# Mutating a nanobody against acyl carrier protein

The target was an acyl carrier protein from Rhodobacterales: MPNDLIHHALTSEIAARRPDIDAAALRDPAATLNDLGIDSLMVVDLIMEFAERYGADLETVLDGVEPPQSLADFTALLSTFQQKAA

The binder began as this nanobody (VHH): QVQLVESGGGLVQAGGSLRLSCAASGRTSGIYAMGWFRQAPGKERESVAAIFRLLGITHYADSVKGRFTISRDNSKNTVYLQMNSLKPEDTAVYYCAAGSNRRDLLAGLYAYWGQGTQVTVSS

The predicted pose of the binder on its target:
């Protein structure tokens, strides 16, 4: 499933930055970023990393968007970065 | 390039409030991060607050959490710093800074700086 691949890519980048976070906790899409100890600066870093990776224009993909609160929210946001298929 | 103009500084008694403004002009498209720094006499400049403009994600120094609030008005390319419960130790020159990439926000290495506005909190 496309969201499964994006979820895996996201959690791989989180694990690279925070190897102290329990891998089992990262598999739960309902886990909140706050409970995982993922701070706001890391959220911005990950957003910009994936925007560059997927070639997304930040002004377009973030228009009207609220900051993600869970891994599921984050995955859903990142899936919009990829939706640029003609 | 980008010009930053701070305003709203002044003299206030301890416990009081001030609101700083920083207006950005010039080539502001692609400015994603803005922040406030301060420097007291004889001290190193320190980060106070920062905002990722597109999502409104904020970050605060521990010494100001719960007292200061950074906010934005993207239609005016302006950020604000609401400073409540001011203390004499908040006395400093406050600088606005802006940057266009994630390293600016993460490292506090902003490319554009304002001239500063003096905040003085009397006991």
């Amino acid at each position: 499933m496309p969201n499964d691949l994006i979820h895996h890519a996201l959690t791989s980048e989180i694990a690279a930055r925070r190897p102290d976070i329990d891998a089992a906790a990262l598999r739960d899409p309902a886990a909140t970023l706050n409970d995982l100890g993922i701070d706001s600066l890391m959220v911005v870093d990950l957003i910009m990393e994936f925007a560059e990776r997927y070639g997304a224009d930040l002004e377009t993909v973030l228009d009207g968007v609220e900051p993600p609160q869970s891994l599921a929210d984050f995955t859903a946001l990142l899936s919009t970065f990829q939706q640029k298929a003609a | 390039q980008v010009q930053l103009v701070e305003s709203g500084g002044g003299l206030v008694q301890a416990g009081g409030s001030l609101r700083l403004s920083c207006a950005a002009s010039g080539r502001t498209s692609g400015i994603y991060a803005m922040g406030w720094f301060r420097q007291a006499p004889g001290k190193e400049r320190e980060s106070v607050a920062a905002i990722f403009r597109l999502l409104g994600i904020t970050h605060y120094a521990d010494s100001v959490k719960g007292r200061f609030t950074i906010s934005r008005d993207n239609s005016k390319n302006t950020v604000y710093l609401q400073m409540n419960s001011l203390k004499p130790e908040d006395t400093a020159v406050y600088y606005c800074a802006a940057g266009s990439n994630r390293r600016d926000l993460l490292a506090g290495l902003y490319a554009y700086w304002g001239q500063g506005t003096q905040v003085t909190v009397s006991s």

The site was a largely hydrophobic patch on the target, with L41, V43, V44, M48, L58 and L62 on helices and V65 and P67 in a loop. It also included polar S40 and acidic D45 and E59. The nanobody met it mainly through CDR2 and CDR3, with Y32 from CDR1. Numbering is sequential along each chain and follows no antibody scheme.

A script chose the mutations, and each round was built on and compared with the running best. All structures and binding effects here came from computation, with nothing measured in a lab.

## Round 1: F52Y + R53W

In CDR2, F52 packed against target V44 and L62, while R53 formed a salt bridge with target E59. The modelled interface deteriorated, and both mutations were dropped. No reliable pose emerged, so the cause was unclear, though tyrosine's hydroxyl may have suited the hydrophobic surface poorly.

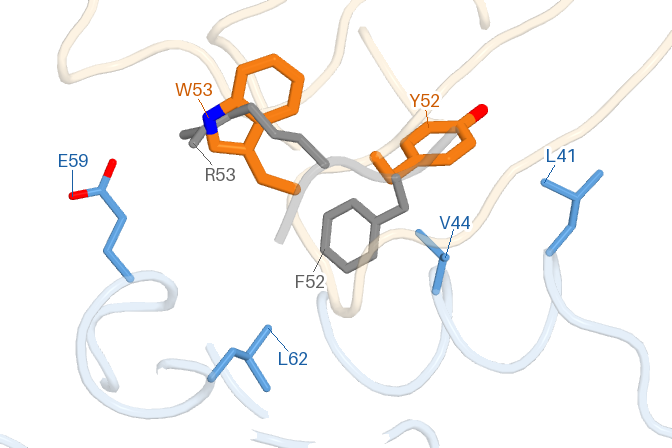
F52Y + R53W near target L41, V44, E59 and L62, with old side chains gray, new ones orange and target residues blue. Only one of the repeated predictions is pictured each time, with dashes for its possible hydrogen bonds; the text goes by what most predictions agree on, which may be fewer bonds.

## Round 2: F52T

Threonine replaced the ring lying on target V44 and L62. This was predicted to diminish binding. The variant could not be placed with confidence, perhaps because a small, polar side chain cannot cover those residues as phenylalanine does.

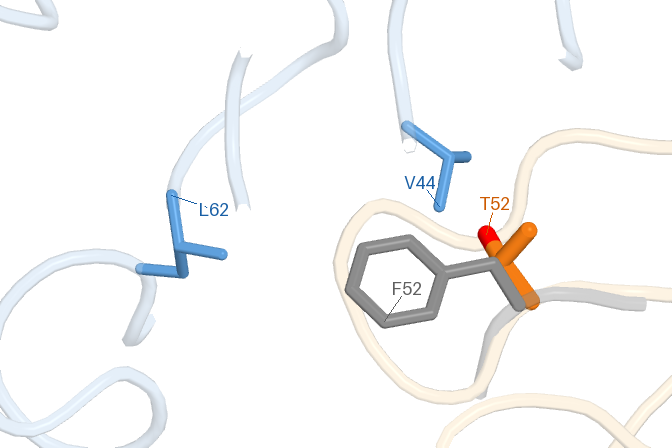
F52T beside target V44 and L62.

## Round 3: I57L + L106G

I57 in CDR2 touched target S40, V44 and P67, and L106 in CDR3 touched target L41 and D45. Predicted binding was about unchanged, and the pair was not kept. L57 traded target V44 for V43, while G106 made no lasting contact. The side chain at 106 may have been contributing little.

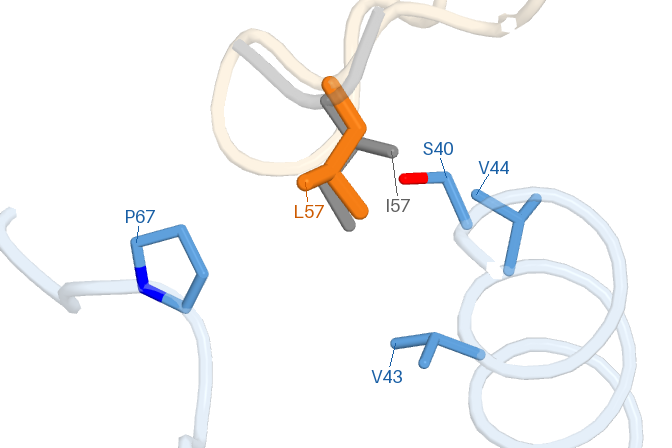
I57L among target S40, V43, V44 and P67.

## Round 4: T58N + N101L

The backbone of T58 in CDR2 hydrogen-bonded to target S40, and N101 in CDR3 grazed target M48. The modelled interface held level. Both contacts persisted, and binder H59 gained a hydrogen bond to target S40. A backbone bond needs no particular side chain, which may explain the tolerance for asparagine.

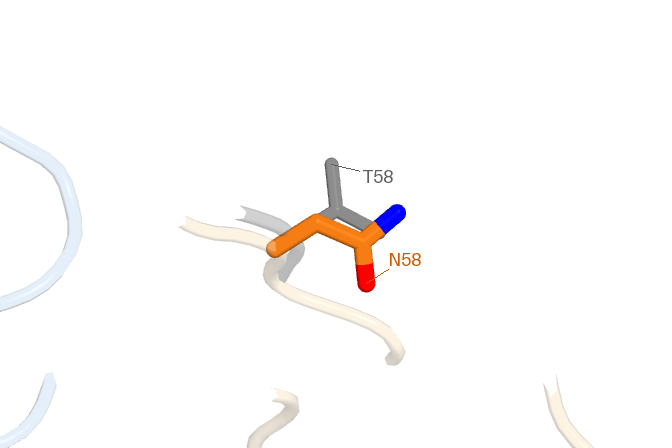
T58N, with no target residue near enough to draw.

## Round 5: I57L

The isoleucine against target S40, V44 and P67 became leucine, this time alone. Predicted binding stayed about the same. L57 kept those contacts and added target V43, while binder L54 reached target M48. The two isomers seemed interchangeable in this setting.

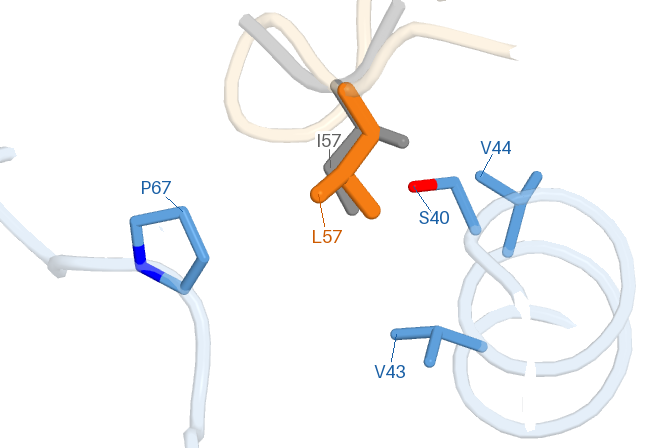
I57L with target S40, V43, V44 and P67.

## Round 6: L55V

L55 in CDR2 rested on target L62 and V65. Shortening it left the modelled interface neither better nor worse. V55 lost target L62 but touched V65, E66 and P67, and binder I57 picked up target V43. New packing along the loop may have offset the loss on the helix.

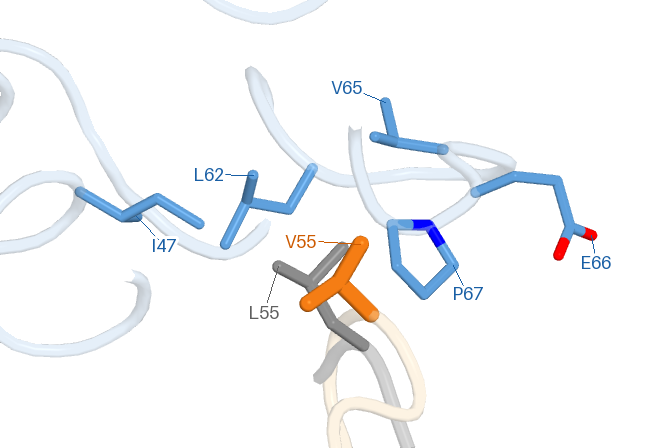
L55V near target I47, L62, V65, E66 and P67.

## Round 7: N101S

N101 made only glancing contact with target M48. Serine made no appreciable difference to predicted binding, so the starting nanobody remained the running best. S101 brushed the same methionine, suggesting a peripheral position.

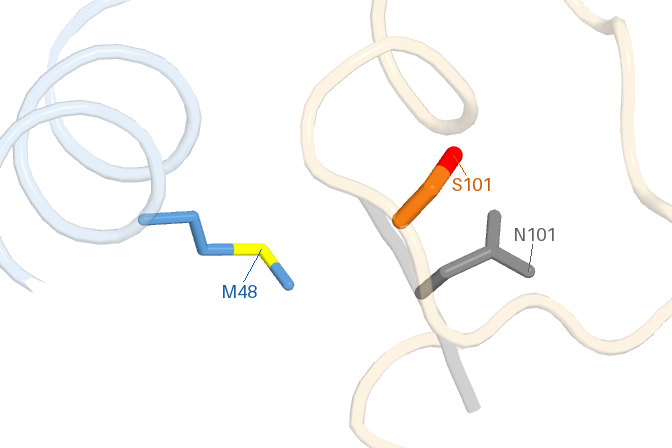
N101S next to target M48.

## Round 8: H59W

H59 in CDR2 packed against target L41. With tryptophan there, the modelled interface improved, and the variant became the running best. W59 spread across target S40, L41 and V44, and its larger ring probably buried more of the hydrophobic helix face.

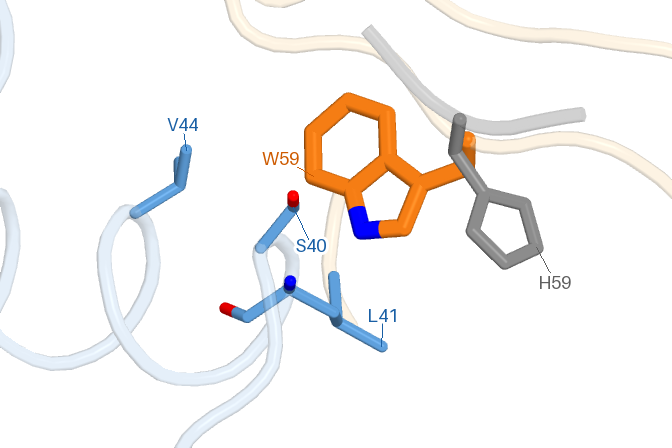
H59W beside target S40, L41 and V44.

## Round 9: I57L

I57, still on target S40, V44 and P67, became leucine with W59 now present. The mutation was predicted to diminish binding and was set aside. L57 exchanged target V44 for V43. Among other shifts, binder F52 lost target L62, and binder Y32 and L54 lost target E59. A previously neutral swap apparently fitted less well alongside the tryptophan.

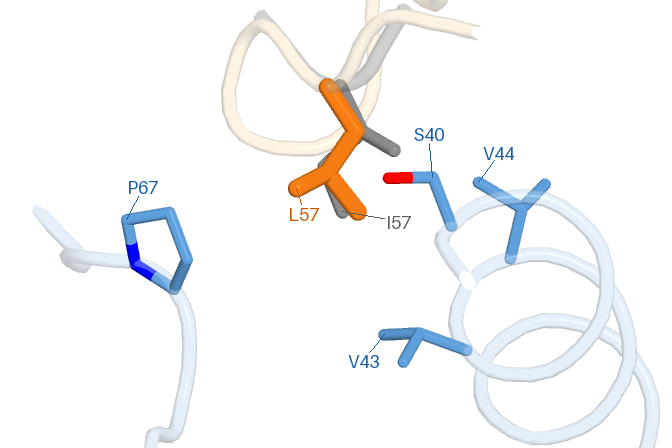
I57L amid target S40, V43, V44 and P67.

## Round 10: R53K + L105K

R53 paired with target E59, and L105 in CDR3 sat on target V44. The modelled interface deteriorated sharply, leaving no trustworthy pose. Lysine preserved the charge at 53 but introduced one against a hydrophobic residue at 105. The latter seems the likelier problem, although this round did not separate them.

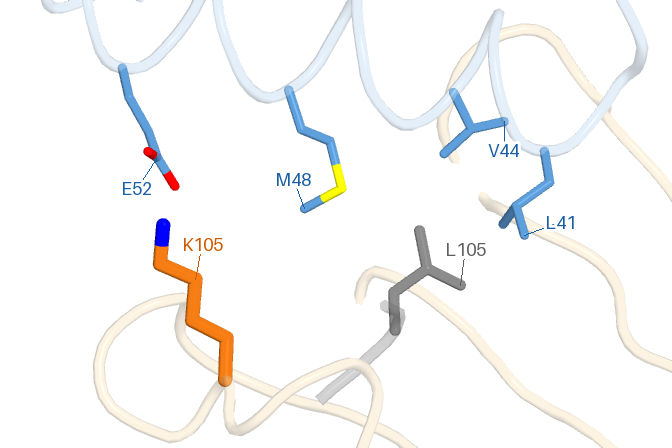
L105K, with the variant laid onto the earlier design's pose, near target L41, V44, M48 and E52.

## Round 11: L54I

L54 in CDR2 contacted target L58, E59 and L62. Isoleucine was predicted to diminish binding. I54 gained target I47 and M48 and left E59. Despite some gains elsewhere, binder Y32 lost target L58 and E59, and binder F52 lost target L62. Branching nearer the backbone may have displaced these aromatic neighbors.

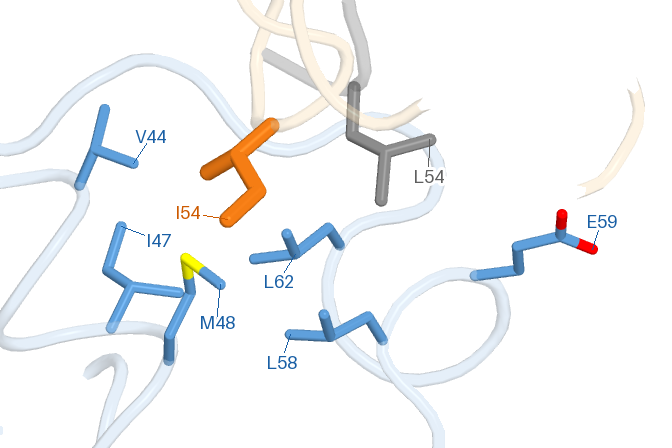
L54I among target V44, I47, M48, L58, E59 and L62.

## Round 12: W59M + L106R

W59 covered target S40, L41 and V44, while L106 leaned on target D45. Replacing both made the modelled interface deteriorate. M59 retained only target L41, and R106 skimmed that same residue without forming a salt bridge to target D45. Losing the broad ring plausibly mattered, but the arginine may have contributed.

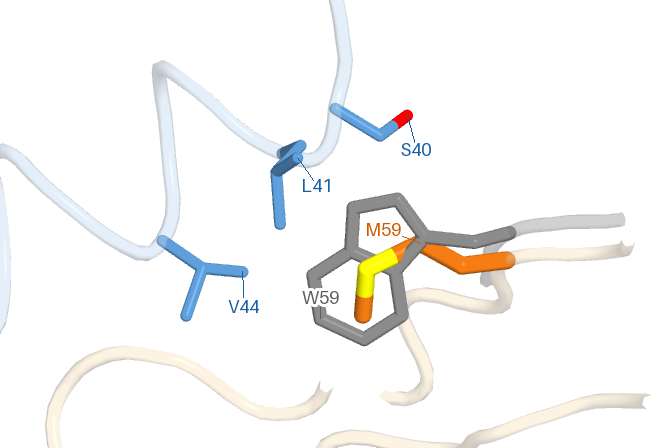
W59M with target S40, L41 and V44.

## Round 13: F52T + L106A

F52 lay against target V44, M48 and L62, and L106 against target D45. The pair was predicted to diminish binding greatly. There was no dependable pose to inspect. F52T had already hurt alone, making loss of the ring a likely cause, while the share due to L106A stayed unknown.

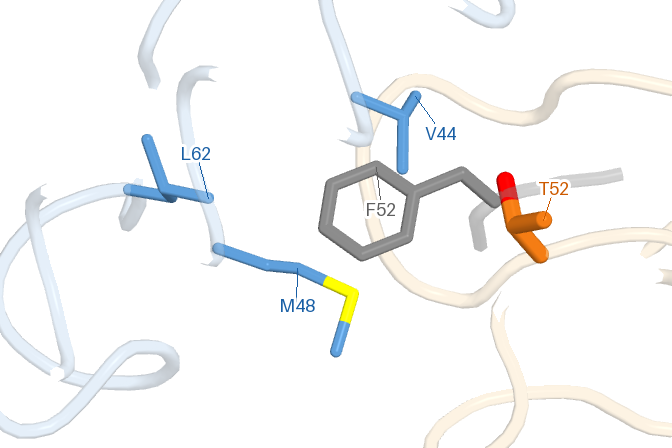
F52T near target V44, M48 and L62.

## Round 14: I57N + N101S

I57 touched target S40, V44 and P67, and N101 just reached target M48. The modelled interface deteriorated. S101 kept its faint contact, but N57 and binder W59 both lost target V44, amid other shifts. Since N101S had been neutral earlier, the polar amide at 57 was the more probable cause.

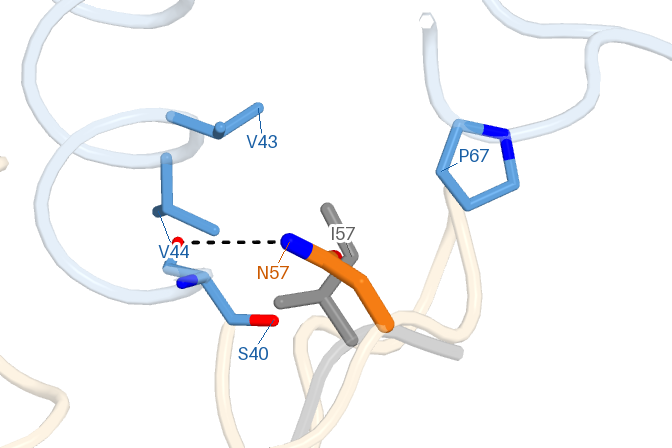
I57N beside target S40, V43, V44 and P67.

## Round 15: T58W

In the running best, T58 only brushed target S40. Tryptophan here was predicted to diminish binding. W58 made a backbone hydrogen bond to that serine and binder L105 gained target L41, but binder W59 lost target V44. The added bulk may have nudged its neighbor out of place.

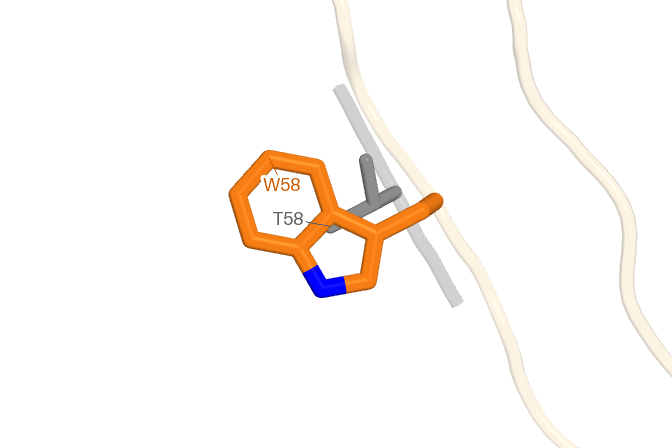
T58W, with no target residue within drawing range.

## Round 16: L105A

L105, resting on target V44, was trimmed to alanine. The modelled interface deteriorated severely, and the H59W variant remained the running best. No convincing pose was found. Together with round 10, this suggested that 105 needs hydrophobic bulk, either to cover target V44 or to support CDR3.

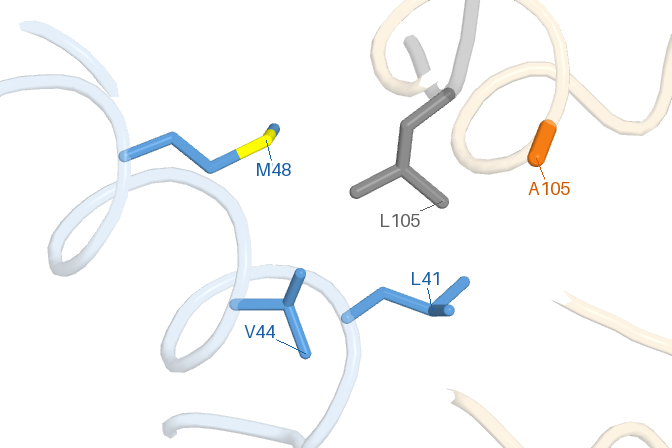
L105A near target L41, V44 and M48.

## Round 17: R53L + I57L

R53 held its salt bridge to target E59, and I57 lay on target S40, V44 and P67. Together the mutations were predicted to boost binding, giving a new running best. L53 had no stable target contact. L57 added target V43 without surrendering V44, and binder T58 regained its backbone hydrogen bond to target S40.

I57L alone had hurt this same design, so R53L evidently changed the balance. The contacts do not show how, but the salt bridge was dispensable here.

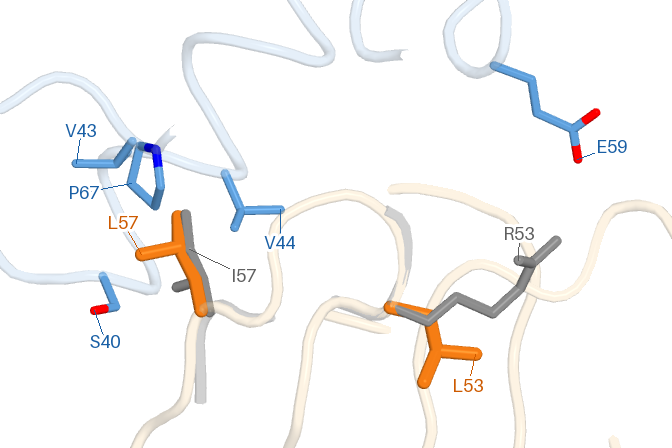
R53L + I57L with target S40, V43, V44, E59 and P67.

## Round 18: R102M + L106M

R102 in CDR3 packed against target M48, no longer making the salt bridges to target D45 and E49 seen at the start. L106 touched target L41 and D45. The modelled interface improved greatly, and both mutations joined the running best.

M102 settled on target L41 and V44, and M106 on target L41. Binder R103 now packed against target L41 and D45 and formed a salt bridge with the latter, while binder T58 lost its hydrogen bond. Flexible, nonpolar methionines may have let CDR3 fit the helix better, though neither was tested alone.

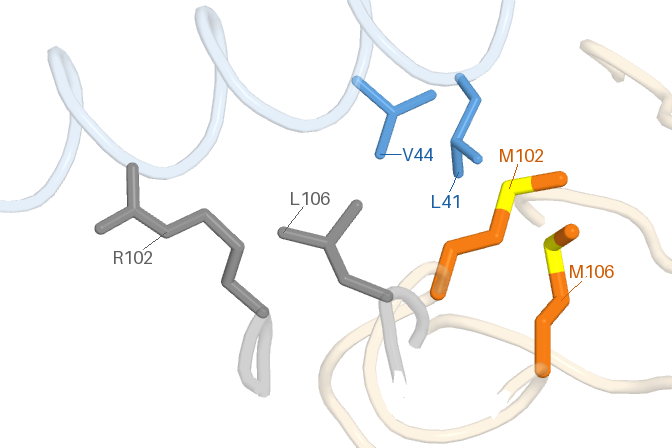
R102M + L106M near target L41 and V44, with the old binder laid onto the new pose.

## The final design

The overall best came from round 18 and carried R53L + I57L + H59W + R102M + L106M. It was predicted to bind far better than the starting nanobody, with a confidently modelled interface.

Its sequence was: QVQLVESGGGLVQAGGSLRLSCAASGRTSGIYAMGWFRQAPGKERESVAAIFLLLGLTWYADSVKGRFTISRDNSKNTVYLQMNSLKPEDTAVYYCAAGSNMRDLMAGLYAYWGQGTQVTVSS

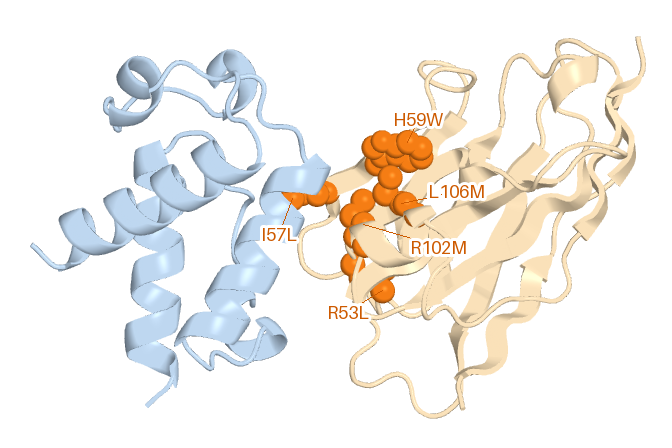
The whole final complex, with the target pale blue, the binder pale orange and side chains that differ from the start as orange spheres.

## What this target wants

The predictions favored broad hydrophobic coverage of target L41, V44, L58, L62 and the adjoining loop. In CDR2, that meant phenylalanine at 52 and leucines at 54, 55 and 57, flanked by Y32 from CDR1. Valine was tolerated at 55, and leucine at 57 was part of a gain only with R53L. Tryptophan was favored at 59 and leucine at 105, although neither stood out among the final model's contacts.

In CDR3, the predictions favored methionines at 102 and 106 as a pair, with R103 supplying a positive charge to target D45. Position 101 seemed permissive.

They argued against shrinking F52 or L105, moving the branch point at 54, and placing tryptophan at 58. A polar residue at 57 and a charge at 105 also looked unfavorable, though each was tried only alongside another mutation.